The target is the protein with UniProt accession Q9W197, taken here as this sequence: RLRLQDIPALTQDHCRMRDPAEVERIINEFVIGGPERMQIVSDFDYTITKQRTEDGGAVPSSFGIFNACQSLPENFKAETDKLYHKYRPIEIDPHMPIAEKVQYMIEWWTKSGELTSGFPFDQSEIDQIASKYTHALRDRTHEFFADLQRLGIPTLVFSAGLGNSVVSVLRQANVLHPNVKVVSNFLQFRDGLLDGFQQPMIHTFNKNETVLNETSEYYDLVHTRDHIIVMGDSIGDADMASGVPASSHIMKIGFLFDHVEANMKKYMDTFDIVLVDDQTMDVPRTLLSLIEKQHKLNLE

The starting binder is a nanobody (VHH) of 123 residues: EVQLVESGGGLVQPGGSLRLSCAASGFTISSNYYIGWVRRAPGKGEELVAYIYPSGGSTYYADSVKGRFTISADISKNTAYLQMNSLRVEDTAVYYCARGYPSHYYQWGFDYWGQGTLVTVSS

Here is the predicted structure of the unmutated complex.
């Protein structure tokens, strides 16, 4: 039986836990179950990608990559910025009921789809822009995804951003292995022209099992892989695996960068592990290593 | 209809070479599909040997075959290849060509498989 005090990566000052005993319990359940019971559900933007480069520069979101493409109409960025400034404050409003916010998210995506329609677009531009940001993944992401592939652990990258960008970055970084699937908003084309996004749309408040195809292999995985690591950088990411059985063991890892003091209590209440200013995959990788190595030792 | 047809398997001595081919039809291999080779040896589970994203040329190799096997694609022939050099007895397996697509979460890993081609490495 593992103790947290014997796991150096989890005893560092930037690694915060509301309930260390519960984290310890979940880790030991993961070790008992081994890699065969594991699945990963992770956000992409600022969860697999860094929030800041080493020199403090910005990392674009998956939509930011798309918005940088030159074949977009000259007013495209200005119009999308207007939508962002109208709807983003509503999205993050702590007081508005979620049911009301959903109406505004549908409005936002409908209008974004209309802006993203009726013109030709060279999809290779996304690859050109994305190639610049394969270096902006969290440190040891390559090793993390290699371990997941070797261990056969299904990994869902679940993003309310732009899937075309997500796929491009992950593929060019050589981490998009067959055990990794991307659920996100993808561009739709009709007669060679952009025609908004493929349905159904994914936004902050339906980024959970409600947008997944019920006949998908995902539902089969839920029945057999009931040990889940969830990774995100925002409060809404904590619910990405809410469709699993109540008997499941879920480890929720939150990456906290912005307004740390103001957000600490809310992140601590939401995530099992809060990583402050951590731009690495070292904690998730440590969990995988324990699950594999200690499980093997227990079987010996 | 999507089809993958393997060819090039057979009997070879240790240290020899074989080239496997995977002819695809019903889809274009340049459309973010990845094409992989998976092998199944007697008494062992499936092992992902290699895969390629033909658009852009990203490749992967299992540690057991790095430096000996090379995956490639000829988009104009809609065909992927696995060049196998310095073959060893432990490379003996049925080799399957398979296809997958990153957003097809409803079929994890690979969604279409070829029939398999037997590679036997024996003296």

Numbering runs sequentially along each chain and follows no antibody scheme. The site centers on the target's loop L176 to N179 and the strand that follows, including K181 and V182. On one side, the binder's CDR2 meets target Q149 and R171, both in helices. On the other, CDR3 reaches target F186 and a largely hydrophobic patch around P154, Y218 and L221.

All structures and binding outcomes here are computed, and none has been measured. Each round makes substitutions in the best design so far, called the incumbent.

## Round 1: CDR1 and CDR3

When introduced into the starting binder, S31R, Y101S and Q107S probably impair predicted binding. Binder position 31 makes no lasting contact as either serine or arginine. S101 keeps its backbone hydrogen bond to target K181, but S107 loses its own. The pose also shifts, and binder Y105 and Y106 lose their packing against target L212 and S216, respectively. The starting design remains the incumbent.

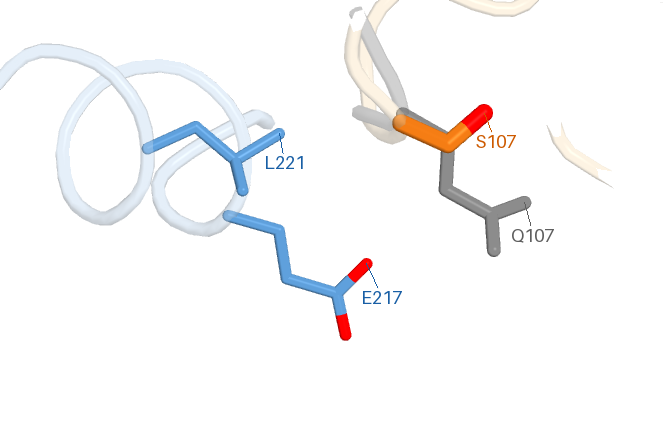
Q107S near target E217 and L221, with the old side chain in gray, the new one in orange and target residues in blue. These views use one predicted model apiece and draw its polar contacts as dashes; a bond that most other predictions lack is treated as absent in the text.

## Round 2: Three CDR3 positions

The binder is modified through G100D, Y101S and Q107S, and its predicted affinity falls sharply. No reliable pose emerges, and the set is dropped. Since the two serines did less harm in round 1, suspicion falls on G100D. Binder G100 has no stable target contact, so the loop may need glycine's small size or flexibility.

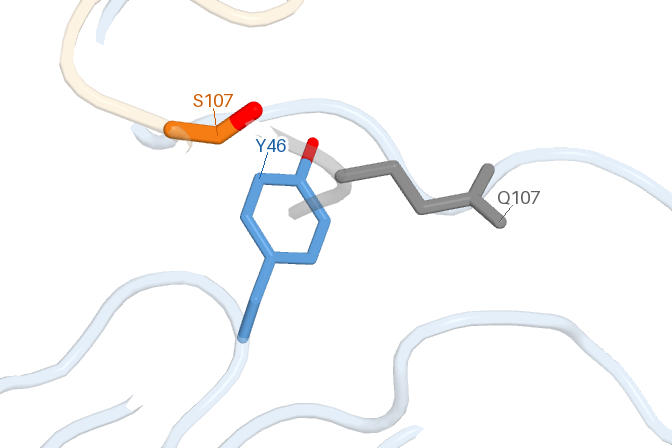
Q107S near target Y46, with the old binder laid onto the new pose.

## Round 3: Along CDR3

In terms of predicted binding, Y101S, S103V and Y105W leave the binder on par with the incumbent. Binder S101 keeps the backbone bond to target K181, and V103 rests on target F186 as serine did. W105 still lies against target V183 and L212 and adds T215, but gives up tyrosine's other contacts, including a hydrogen bond to the N213 backbone. The incumbent stays.

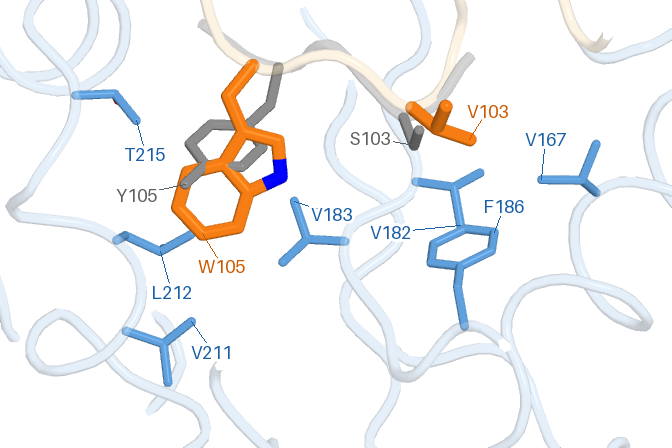
Y105W and S103V among target V167, V182, V183, F186, V211, L212 and T215.

## Round 4: Position 108

The computed effect of W108Y is a large loss of target engagement. In CDR3, tyrosine still reaches target P154, Y218 and L221 and bonds to the N179 backbone, but loses T155, L156 and K181. Binder Y34 and Y101 also lose their hydrogen bonds to target K181. The smaller ring probably fills this patch less well and unsettles the surrounding interface, so W108 is retained.

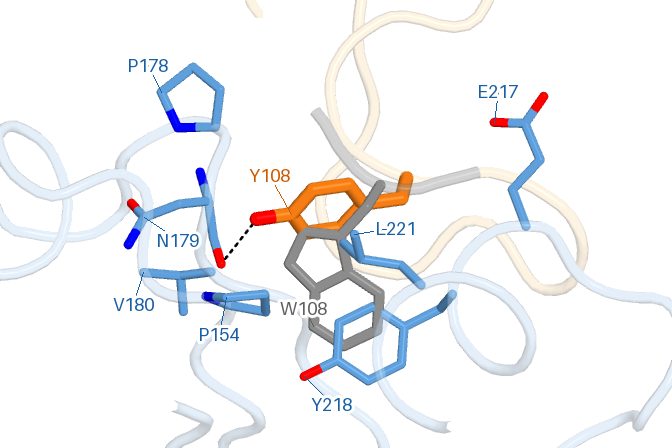
W108Y among target P154, P178, N179, V180, E217, Y218 and L221.

## Round 5: CDR2 and CDR3

Introduced together, S58N, Y60W, S103V and Y105W improve predicted binding. Binder N58 keeps serine's bond to the backbone of target R171 and adds further hydrogen bonding and packing with that residue. W60 holds target Q149 as tyrosine did. In CDR3, W105 only grazes the target, but the backbones of V103, H104 and Y106 gain bonds to target K181 or V182.

Both the longer polar side chain at 58 and the closer strand pairing may help, though no substitution is isolated. All four pass into the new incumbent.

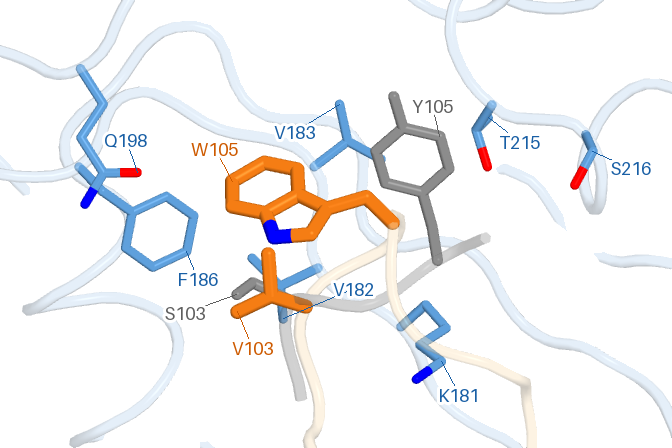
Y105W and S103V among target K181, V182, V183, F186, Q198, T215 and S216.

## Round 6: Position 106

The binder is modified through Y106K, and its expected affinity holds steady. Lysine could pair with target E217, but here it only brushes that residue and loses the backbone bond to target K181. Nearby, binder W108 gains target Y218 while losing L156. The changes appear to cancel, and the incumbent stays.

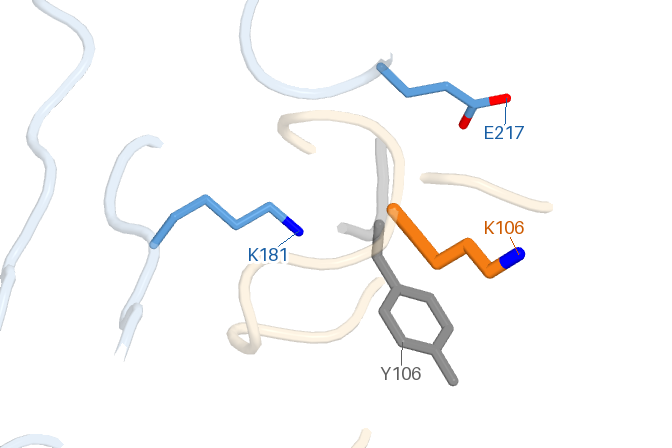
Y106K beside target K181 and E217.

## Round 7: Positions 58, 106 and 107

For predicted binding, N58Q, Y106K and Q107N put the binder level with the incumbent. The longer Q58 reaches target Q172 as well as R171, but gives up the bond to R171's backbone. Binder K106 lies against target E217, while the shorter N107 largely withdraws from target K181 and E217. None is carried forward.

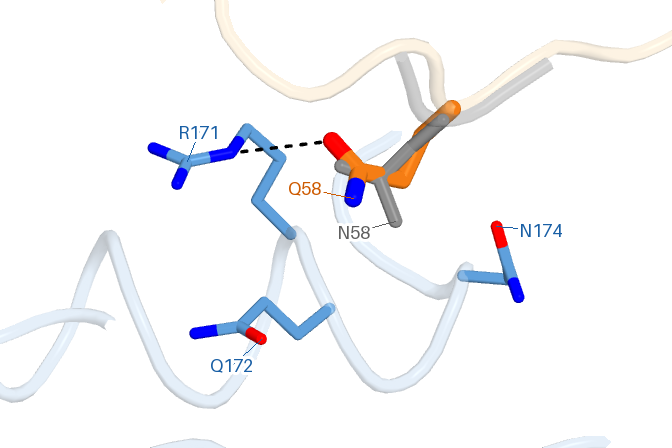
N58Q beside target R171, Q172 and N174.

## Round 8: All three CDRs

The modelled effect of S31P, G56S and Y106K is slightly reduced engagement. Binder S56 and the backbone of P31 form hydrogen bonds with target R171, and K106 forms a salt bridge with target E217. However, binder N32 and N58 each lose a bond to R171, suggesting that new partners for this arginine displace old ones. The incumbent is unchanged.

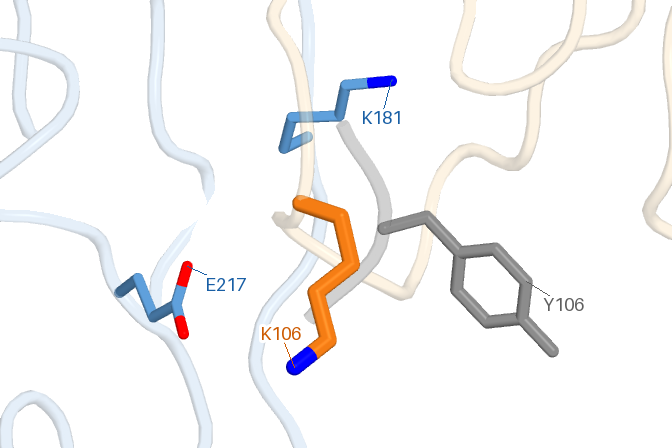
Y106K with target K181 and E217.

## Round 9: Positions 51, 103 and 107

When introduced into the incumbent, Y51T, V103W and Q107Y severely impair predicted binding. The binder can no longer be placed with confidence, so contacts cannot identify the cause. Y51T removes a CDR2 ring that lay against target H177 and P178, while the other two add bulk where CDR3 met target K181, F186 and E217. Any of these could spoil the fit, and all are discarded.

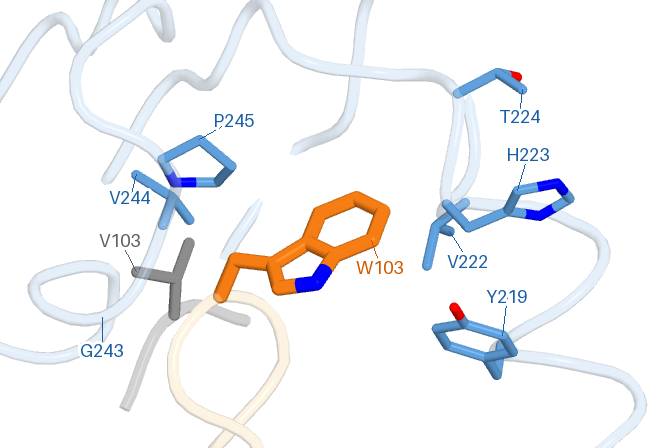
V103W near target Y219, V222, H223 and P245, with the old binder laid onto the new pose.

## Round 10: Three amides

The binder is modified through N58Q, Y101N and Q107N, and its predicted affinity rises. As in round 7, Q58 spans target R171 and Q172, and N107 makes little contact. Binder N101 keeps the backbone bond to target K181, and Y106 now packs against target E217, although V103 and H104 lose their strand bonds.

This variant differs from round 7's only in having N101 and keeping Y106, so one or both likely matter, but the contacts do not clearly explain the gain. It becomes the incumbent.

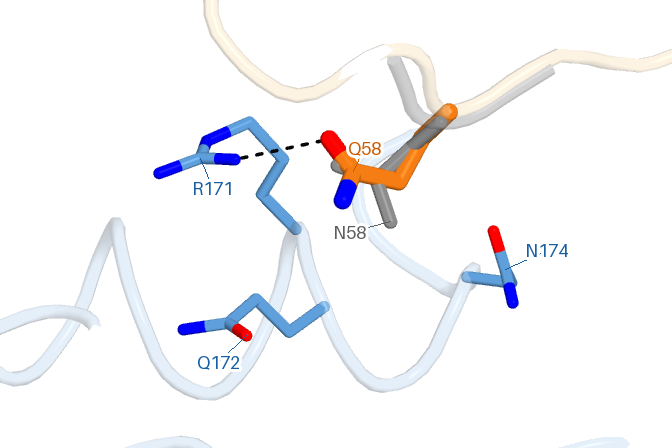
N58Q with target R171, Q172 and N174.

## Round 11: Positions 29, 31, 56 and 106

In terms of predicted binding, I29F, S31P, G56S and Y106K make the binder slightly superior to the incumbent. In CDR1, F29 makes no lasting contact and P31 only skims target R171. Binder S56 takes over hydrogen bonding to R171 from Q58, K106 forms a salt bridge with target E217, and W108 reaches target R225.

Three of these substitutions were slightly unfavorable together in round 8, so the difference presumably lies in F29 or the background inherited from round 10. All four are carried forward.

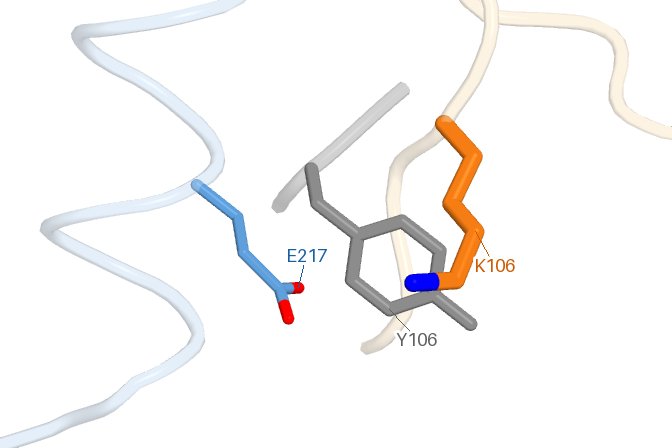
Y106K beside target E217, with the old binder laid onto the new pose.

## Round 12: Position 58

With Q58T, computed engagement is comparable to the incumbent's. The short threonine loses glutamine's packing against target R171 and Q172, while binder Y34 and N101 regain bonds to target K181. With binder S56 now available to R171, position 58 may matter less. Q58 stays.

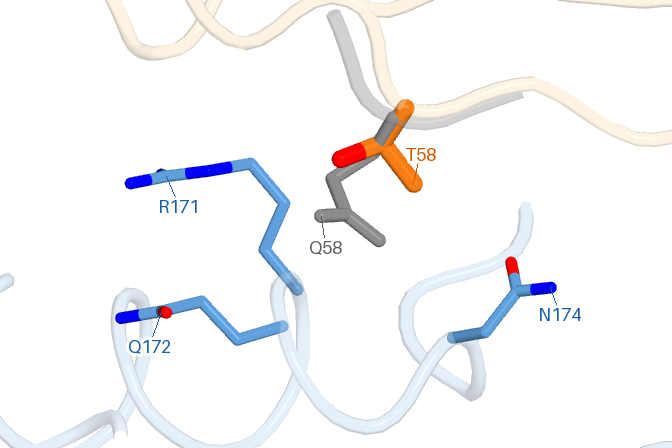
Q58T beside target R171, Q172 and N174.

## Round 13: Positions 31, 58 and 101

Introduced into this binder, P31S, Q58N and N101S have no appreciable effect on predicted binding. N58 trades packing against target Q172 for a hydrogen bond to N174. The backbones of binder S31 and S101 bond to target R171 and K181, respectively, but binder V103 and W105 lose hydrogen bonds. Polar contacts seem merely redistributed, and the incumbent stays.

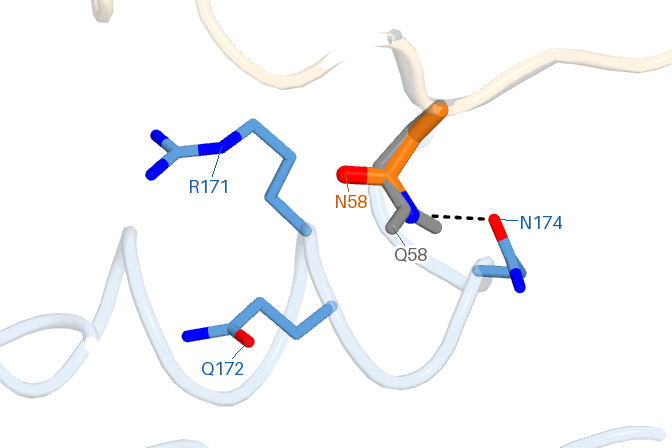
Q58N beside target R171, Q172 and N174.

## Round 14: Position 34

The binder is modified through Y34V, and its modelled affinity is essentially unchanged. In CDR1, valine no longer reaches target P178. Binder L48, Y51 and F110 also cover that proline in the incumbent, which may make Y34 dispensable. The substitution is not adopted.

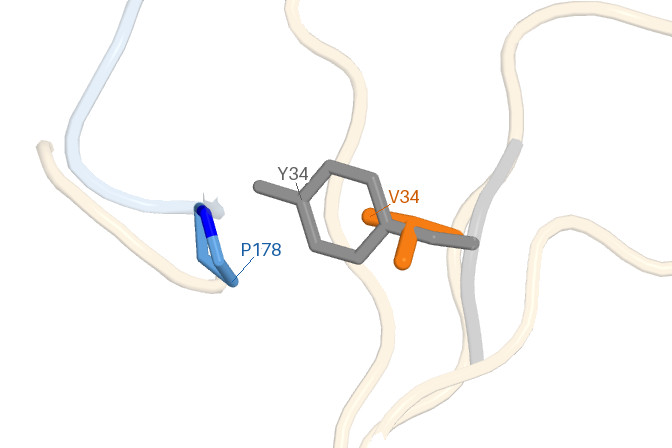
Y34V beside target P178.

## The resulting design

The best design overall is the incumbent from round 11: EVQLVESGGGLVQPGGSLRLSCAASGFTFSPNYYIGWVRRAPGKGEELVAYIYPSSGQTWYADSVKGRFTISADISKNTAYLQMNSLRVEDTAVYYCARGNPVHWKNWGFDYWGQGTLVTVSS

It carries I29F, S31P, G56S, S58Q, Y60W, Y101N, S103V, Y105W, Y106K and Q107N. Its interface is modelled with confidence, and it is predicted to bind far better than the start.

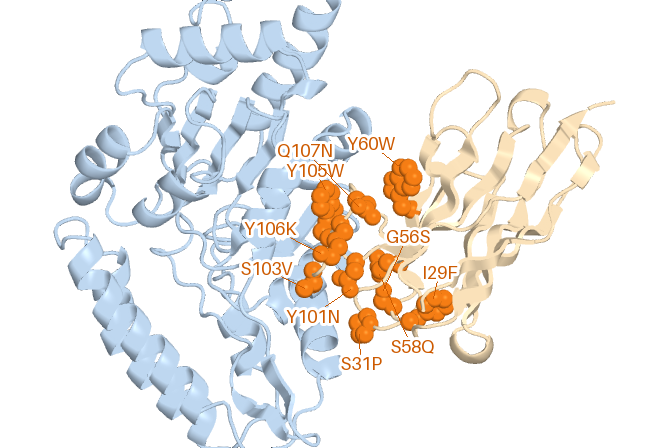
The final complex, with the target in pale blue, the binder in pale orange and side chains that differ from the start as orange spheres.

## What this target wants

The predictions favor tryptophan at binder position 108, against target P154, L221, V222 and R225. Around it, the best design places aromatic W105 on target K181, Y218 and L221, and positive K106 opposite target E217, though lysine alone brings no gain. The compact binder residues P102 and V103 cover target L176 and F186 while their backbones bond to the strand.

In CDR2, the favored design has aromatics that can also form hydrogen bonds: Y51 at target H177 and P178, Y53 at R171 and L176, and W60 at Q149. Neutral polar side chains at binder 56 and 58 suit target R171, with some latitude at 58. Binder position 101 contacts the target through its backbone and needs no ring.

The predictions argue against shrinking binder W108 to tyrosine. Less certainly, because these changes came in groups, they disfavor aspartate at 100, serine at 107, and removing the Y51 ring while enlarging 103 and 107. They favor an added hydrogen bond or salt bridge only when the rest of the interface accommodates it.